# Side-chain replacements in a nanobody against a predicted Zn peptidase

The surface this nanobody covers is a patchwork of helices and loops, with acidic side chains lying beside leucines. It belongs to a predicted Zn peptidase from Eubacteriales, possibly one domain of that protein.

Target: MIDSVGIYRKAEELIDRCDTRDAAQIAREIGIKVLYHDFDTLLGLYTYRWRNRIIILNDGLSYHTEQLVTAHEIGHDRLHRALAQNNEFKEFGLLNIKDITEYEANAFAAHLLLSNDEVLNLIRQVNDLSKAAQLLCVNPNLLLIKVREMNKLGYEIPLSVEYDRDFFNNMPEFI

Starting nanobody: DVQLVESGGGLVQPGGSLRLSCAASESITSKYTMAWYRQGPGEQRELVAVINAAGGTNYADSVKGRFTISRDNAKNMVYLLMSNLRPEDTAVYYCNRIFGGPWGQGTQVTVSS

Predicted complex (target, then binder):
Amino acid sequence: MIDSVGIYRKAEELIDRCDTRDAAQIAREIGIKVLYHDFDTLLGLYTYRWRNRIIILNDGLSYHTEQLVTAHEIGHDRLHRALAQNNEFKEFGLLNIKDITEYEANAFAAHLLLSNDEVLNLIRQVNDLSKAAQLLCVNPNLLLIKVREMNKLGYEIPLSVEYDRDFFNNMPEFI
Amino acid sequence: DVQLVESGGGLVQPGGSLRLSCAASESITSKYTMAWYRQGPGEQRELVAVINAAGGTNYADSVKGRFTISRDNAKNMVYLLMSNLRPEDTAVYYCNRIFGGPWGQGTQVTVSS
């Protein structure tokens, strides 16, 4: 099973250490080399090669998408570095949850980019997860992952059957 | 105990521009979703613009295409560039974390011919 508390704590450690949720700034401050390349379909990748921790991003991403992909790849750096040794985590789509390592990196990204307090307060105010995602300017699937992970930490945020059906019907059972 | 000071308001003609500033007493603009709100005479405070910690932005329909929110995290500043101003934009403008409090004094924007 996924170590939801451990993933949360690792994300919060970086936020505290760097005093920011800006993924590009965090990557720079913890010594990850961030490079850009004109990929056809690839959004980005993480690898550990030549004694370097490396993120390569598609140079055509919007700023918002770049932050999400970067946060996800930092997740691989913190959680899956051994698996990336002379290998690569490639991202062809946002918030892929087809296997446990991709879900773990997405959960890490959700915690890195979204504050528990903001999410809780916003959902209580608008009582609509889709509207909350719009107001926070975040991918709604990232917010769904965030809320599900917050509930595993002990928060009691109701998820409507509609949101669970649309997104989590396709999630692997290990989640 | 985060203090927020709004400035940059004033009297402007319709079609004019203003740039509002919000100075935060602590390092919050890179960690929290920041927002501009406004309150017209006899009206409830309404959300105008949002910028999240990752730099994503959203706007109320009434200002979309005319207003731009931005930030400078090194200076703990949030800005609202208002273009093509209309009389209905007349309000006291406040910045805060989204759904946060307490509120500052705000800065008055008056759009009048």

Every structure and binding effect here is a computed estimate, and none is a measurement. Numbering runs sequentially along each chain, without an antibody scheme. Each round makes replacements in the parent, meaning the best binder so far.

## Round 1: p.Ser30Leu and p.Thr33Lys

With p.Ser30Leu and p.Thr33Lys in CDR1, predicted affinity falls sharply. In the parent, Ser30 hydrogen-bonds to the backbone of target Asp19, and Thr33 to target Glu118. The variant has no reliable pose. Both hydroxyls are gone and both side chains are bigger, so either could be responsible.

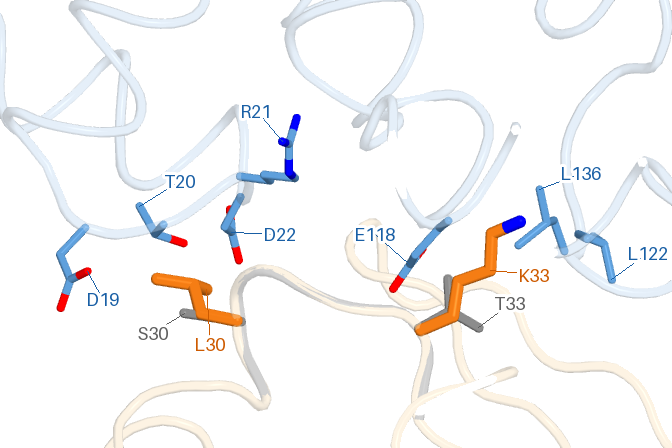
Binder p.Ser30Leu and p.Thr33Lys overlaid on the parent's pose near target Asp19 and Glu118, with old side chains gray, new ones orange and target residues blue. These views use one predicted model apiece and draw its polar contacts as dashes; the text counts only contacts that most of the models share.

## Round 2: p.Lys31Arg and p.Phe99Lys

With p.Lys31Arg in CDR1 and p.Phe99Lys in CDR3, the binder is predicted to grip better. Lys31 forms a salt bridge with target Asp19, while arginine's broader charged group reaches Asp16 too. Position 99 trades contact with target Leu122 and Gln125 for Asn121 and a salt bridge to Asp117. Binder Arg97 also gains bridges to target Asp117 and Glu118. Charge pairing plausibly explains the gain, and both replacements carry forward.

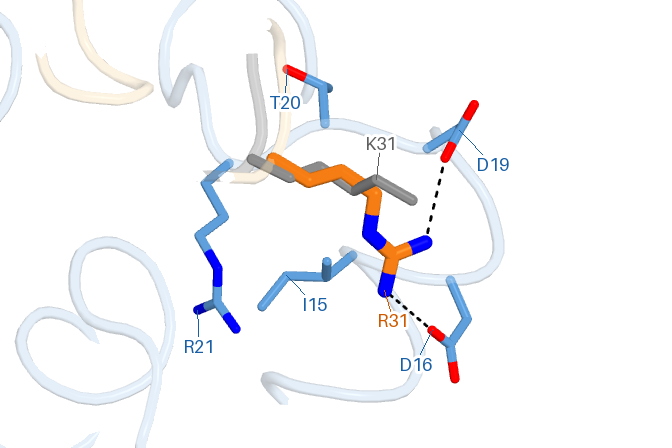
Binder p.Lys31Arg beside target Asp16 and Asp19.

## Round 3: p.Thr33His and p.Ala54Gly

If the binder takes on p.Thr33His in CDR1 and p.Ala54Gly in CDR2, its modelled engagement is badly impaired. The parent's Thr33 bonds to target Glu118, and Ala54 rests against target Gln67. No convincing placement emerges for the variant. The ring may crowd the interface, or glycine may loosen the loop.

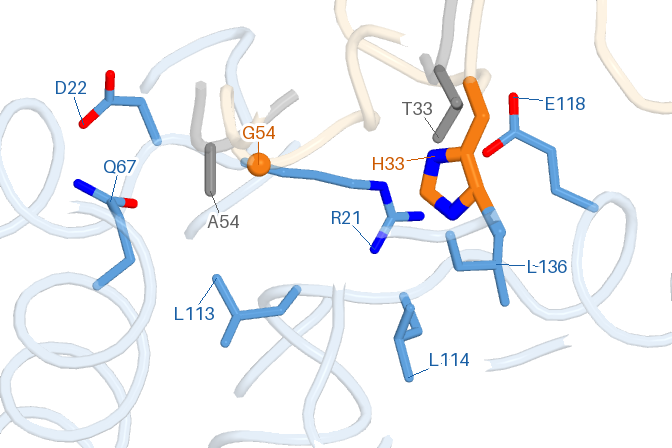
Binder p.Thr33His and p.Ala54Gly near target Gln67, Glu118 and Leu136.

## Round 4: p.Ile98Gly and p.Lys99Leu

Predicted binding by the CDR3 variant with p.Ile98Gly and p.Lys99Leu trails the parent's. Ile98 lies against target Glu118 and Leu122, whereas glycine only grazes the surface. Leu99 reaches Leu122 but cannot keep lysine's bridge to target Asp117, and binder Arg97 loses both its bridges. The new hydrophobic contact apparently cannot cover these losses.

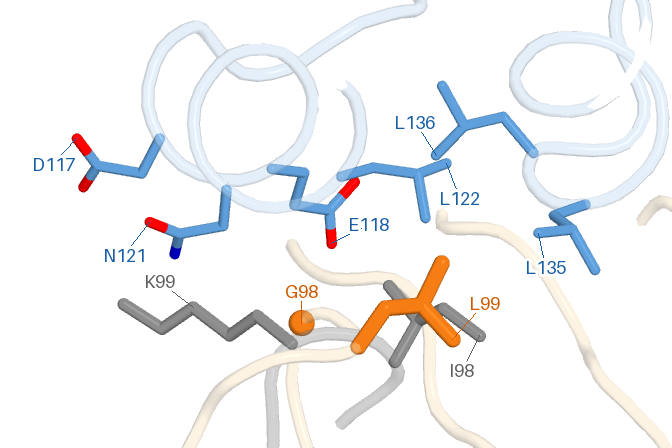
Binder p.Ile98Gly and p.Lys99Leu facing target Asp117, Glu118 and Leu122.

## Round 5: p.Ala53Val and p.Gly56Ala

The variant with p.Ala53Val and p.Gly56Ala in CDR2 is expected to associate more readily than the parent. Val53 keeps alanine's contact with target Arg21 and adds Leu113. Gly56 merely brushes target Cys137, while Ala56 settles against His64. A little extra nonpolar bulk seems to improve the fit, although binder Arg97 loses its bridge to target Glu118. Both replacements are kept.

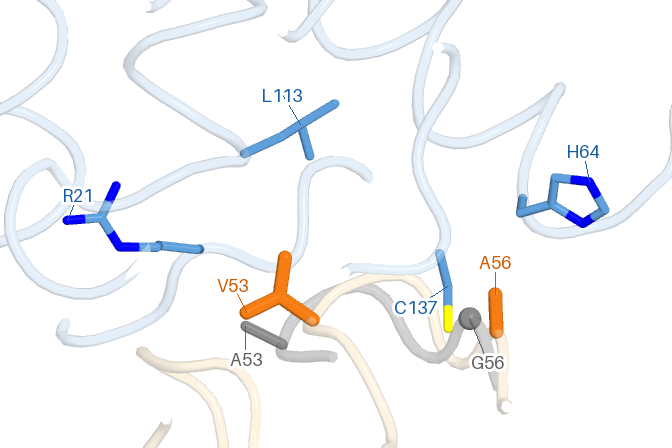
Binder p.Ala53Val and p.Gly56Ala with target Arg21, His64 and Leu113.

## Round 6: p.Ser30Asp and p.Ile98Phe

Following p.Ser30Asp in CDR1 and p.Ile98Phe in CDR3, computed affinity drops steeply. In the parent, Ser30 bonds to the target's Asp19–Arg21 loop and Ile98 meets target Leu122. The variant cannot be placed with confidence. Aspartate might be repelled by Asp19, or phenylalanine might be too bulky.

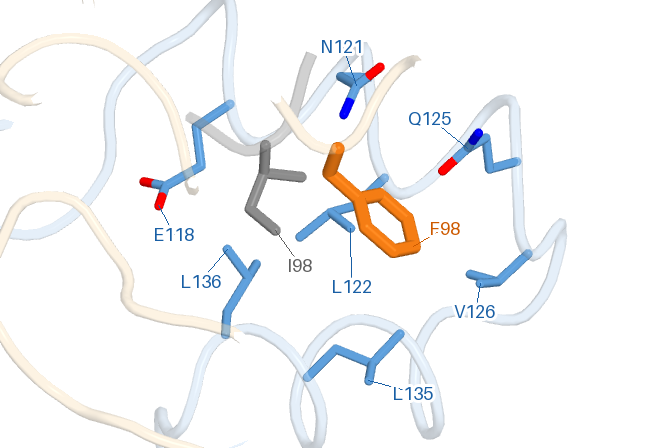
Binder p.Ile98Phe near target Leu122, Leu135 and Leu136.

## Round 7: p.Ile98Asn

With p.Ile98Asn alone, the binder is predicted to grip far worse. Isoleucine's contact with target Leu122 gives way to glancing approaches to several residues, including Leu122, Leu135 and Leu136. Asparagine is similar in size but polar, suggesting that this CDR3 position needs hydrophobic character.

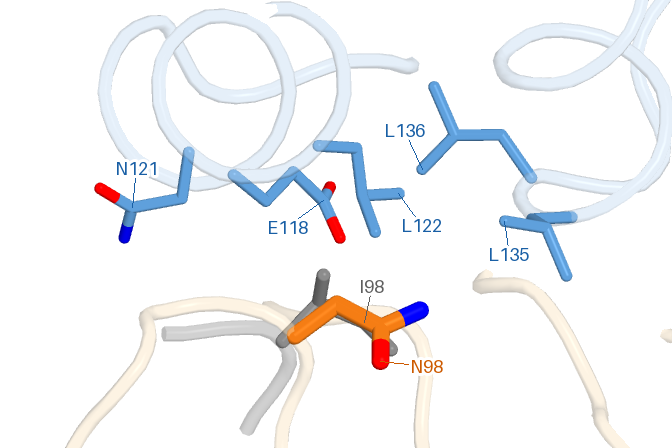
Binder p.Ile98Asn beside target Leu122, Leu135 and Leu136.

## Round 8: p.Gly55Pro and p.Ile98Glu

Given p.Gly55Pro in CDR2 and p.Ile98Glu in CDR3, predicted engagement is severely impaired. The parent's Gly55 skims target Tyr63 and its Ile98 meets target Leu122, but the variant finds no dependable pose. Glutamate puts negative charge near target leucines and Glu118, while proline may distort CDR2.

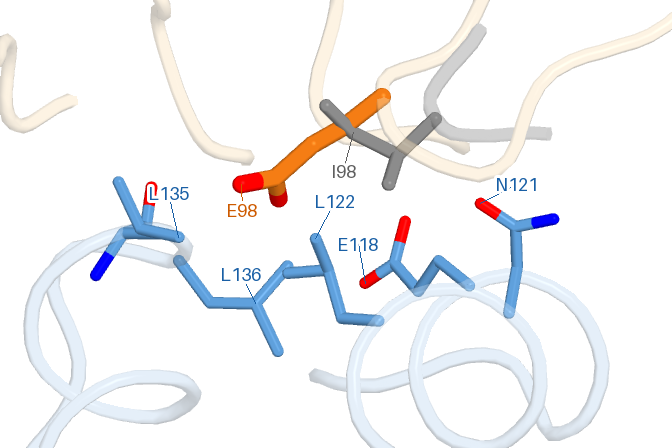
Binder p.Ile98Glu overlaid on the parent's pose near target Glu118 and Leu122.

## Round 9: p.Val53Ser

Modelled binding by the p.Val53Ser variant falls far behind the parent's. Serine in CDR2 still touches target Arg21 but loses Leu113, and binder Thr33 loses target Leu136. Small gains elsewhere do not compensate, so valine's nonpolar contact probably matters.

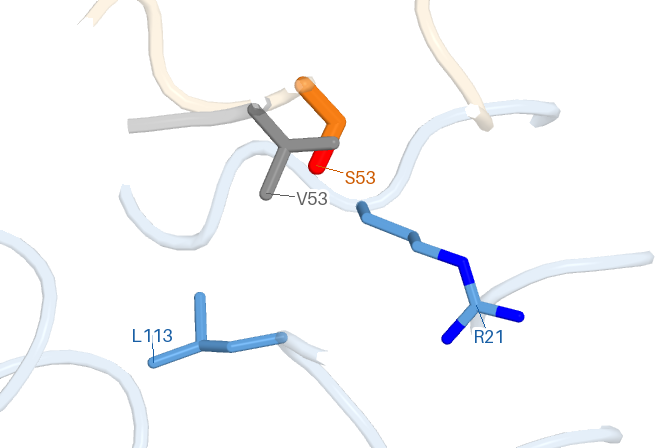
Binder p.Val53Ser with target Arg21 and Leu113.

## Round 10: p.Thr33Tyr

The CDR1 variant p.Thr33Tyr is expected to associate much less readily. Threonine bonds to target Glu118 and touches Leu136, whereas tyrosine yields no trustworthy pose. Tyrosine also has a hydroxyl, but presumably holds it too far out, on a ring too large for the site.

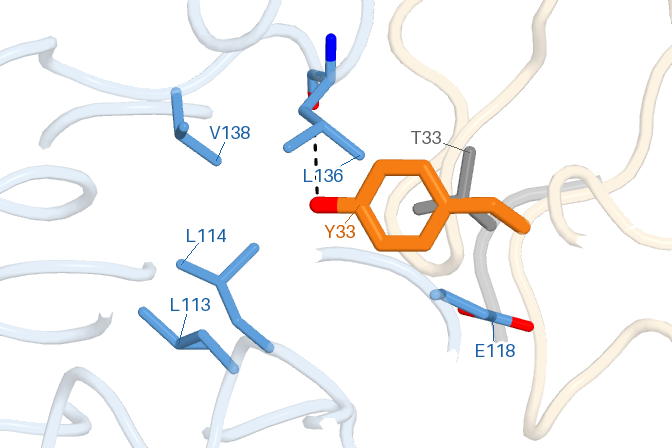
Binder p.Thr33Tyr near target Leu113, Glu118 and Leu136.

## Round 11: p.Thr33Pro and p.Val53Pro

With p.Thr33Pro in CDR1 and p.Val53Pro in CDR2, predicted affinity decreases greatly. The binder docks differently: Pro33 lies along target Leu135 to Cys137, and Pro53 leaves target Arg21 and Leu113 for Cys137. Proline has neither a hydroxyl nor a backbone NH, which may explain why the bonds to target Glu118 vanish.

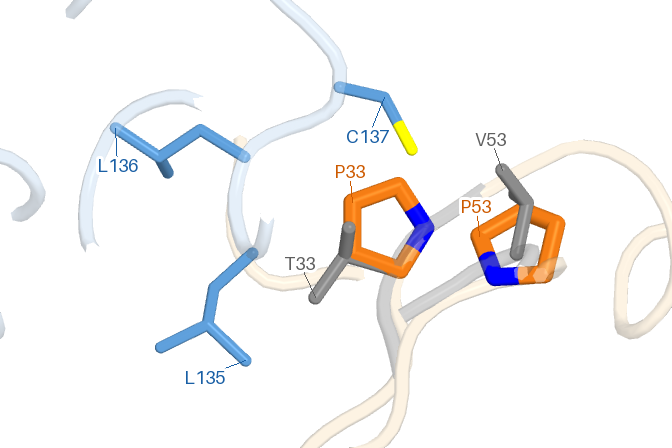
Binder p.Thr33Pro and p.Val53Pro by target Leu135, Leu136 and Cys137, with the parent overlaid on the new pose.

## Round 12: p.Thr29Val

With p.Thr29Val in CDR1, the binder should grip better, according to the prediction. Neither side chain steadily touches the target, so direct contact cannot explain this. Binder Ser30 gains a hydrogen bond to target Thr20, while binder Tyr32 and Asn52 gain contacts with target Glu118 and Cys137, respectively. Swapping a hydroxyl for a methyl may help settle the loop. Val29 carries forward.

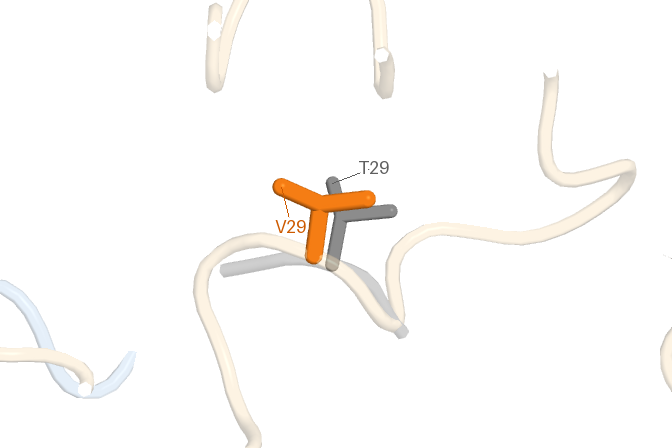
Binder p.Thr29Val, with no target residue close enough to draw.

## Round 13: p.Thr33Leu and p.Arg97Gln

If the binder adopts p.Thr33Leu in CDR1 and p.Arg97Gln in CDR3, computed engagement suffers heavily. Leu33 touches target Leu136 and keeps the backbone bond to Glu118, but loses the side-chain bond. Neutral Gln97 forfeits arginine's bridges to target Asp117 and Glu118. Both replacements remove partners of Glu118, so their shares cannot be separated.

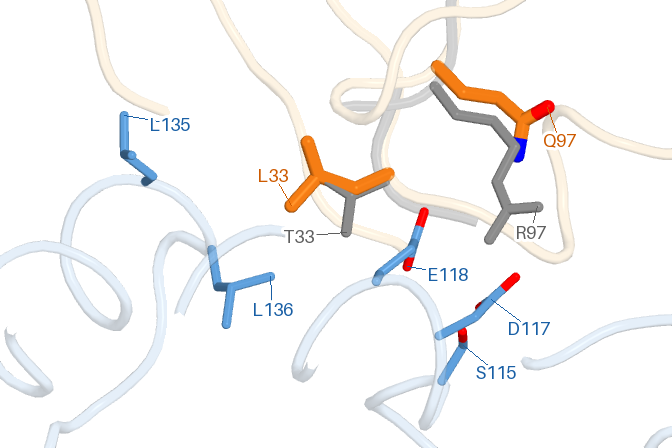
Binder p.Thr33Leu and p.Arg97Gln near target Asp117, Glu118 and Leu136.

## Round 14: p.Arg31Lys and p.Tyr32Lys

Predicted binding by the CDR1 variant with p.Arg31Lys and p.Tyr32Lys lags far behind the parent's. Lys31 bridges to target Asp19 but misses Asp16. Tyr32 rests on target Ser115 and Glu118, whereas Lys32 scarcely reaches Glu118, and binder Arg97 loses its bridges. Positive charge seems useful only where it can pair up.

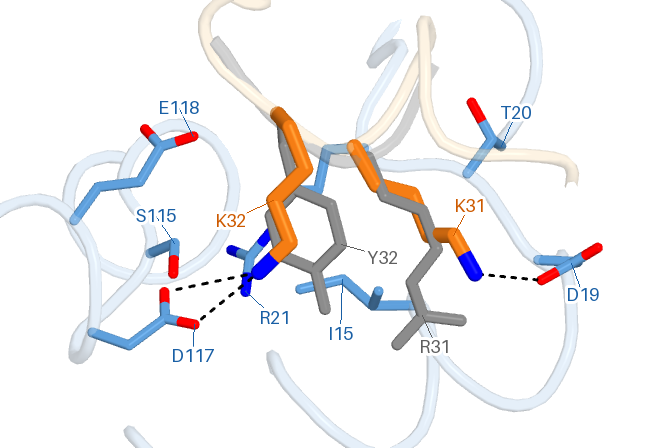
Binder p.Arg31Lys and p.Tyr32Lys near target Asp19, Ser115 and Glu118.

## Round 15: p.Arg31Tyr and p.Arg97Asn

The variant with p.Arg31Tyr in CDR1 and p.Arg97Asn in CDR3 is expected to associate less readily. Tyr31 touches target Ile15 and hydrogen-bonds to Asp19, perhaps partly offsetting the lost bridges to Asp16 and Asp19. Short, neutral Asn97 makes no lasting contact, leaving target Asp117 and Glu118 without their arginine.

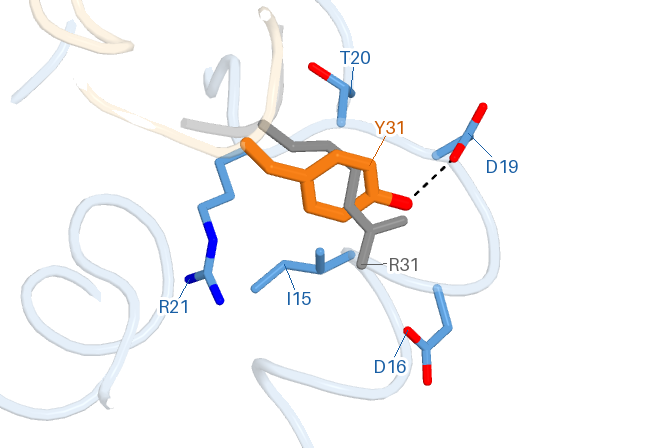
Binder p.Arg31Tyr beside target Ile15, Asp16 and Asp19.

## The resulting design

The best design comes from round 12 and carries p.Thr29Val, p.Lys31Arg, p.Ala53Val, p.Gly56Ala and p.Phe99Lys. It is predicted to bind far better than the starting nanobody, with a confidently modelled interface.

Final nanobody: DVQLVESGGGLVQPGGSLRLSCAASESIVSRYTMAWYRQGPGEQRELVAVINVAGATNYADSVKGRFTISRDNAKNMVYLLMSNLRPEDTAVYYCNRIKGGPWGQGTQVTVSS

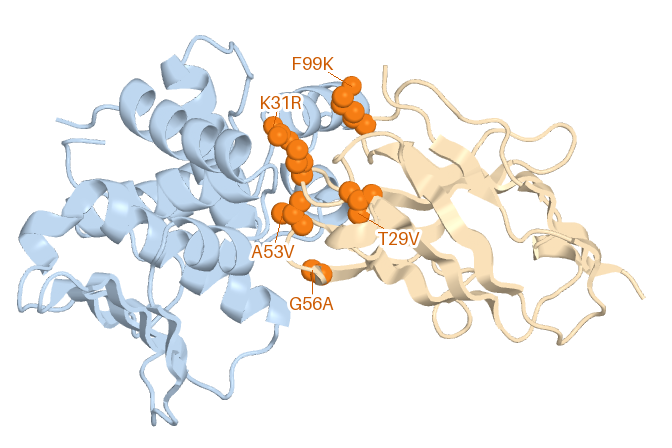
The final complex, with the target pale blue, the binder pale orange and side chains that differ from the start as orange spheres.

## What this target wants

The predictions favor long, positive side chains at both acidic patches: binder Arg31 against target Asp16 and Asp19, and binder Arg97 and Lys99 at target Asp117 and Glu118. They also favor compact nonpolar residues, with binder Val53 on target Leu113, Ile98 on target Leu122 and Ala56 on target His64. Binder Val29 appears to help indirectly.

Small hydroxyl side chains seem to suit binder positions 30 and 33, beside target Asp19 and Glu118, with Tyr32 lying flat between them in the loop. The clearest things to avoid, each tested alone, are tyrosine at 33, serine at 53 and asparagine at 98. Removing the positive charges also looks costly, though that evidence comes only from paired replacements.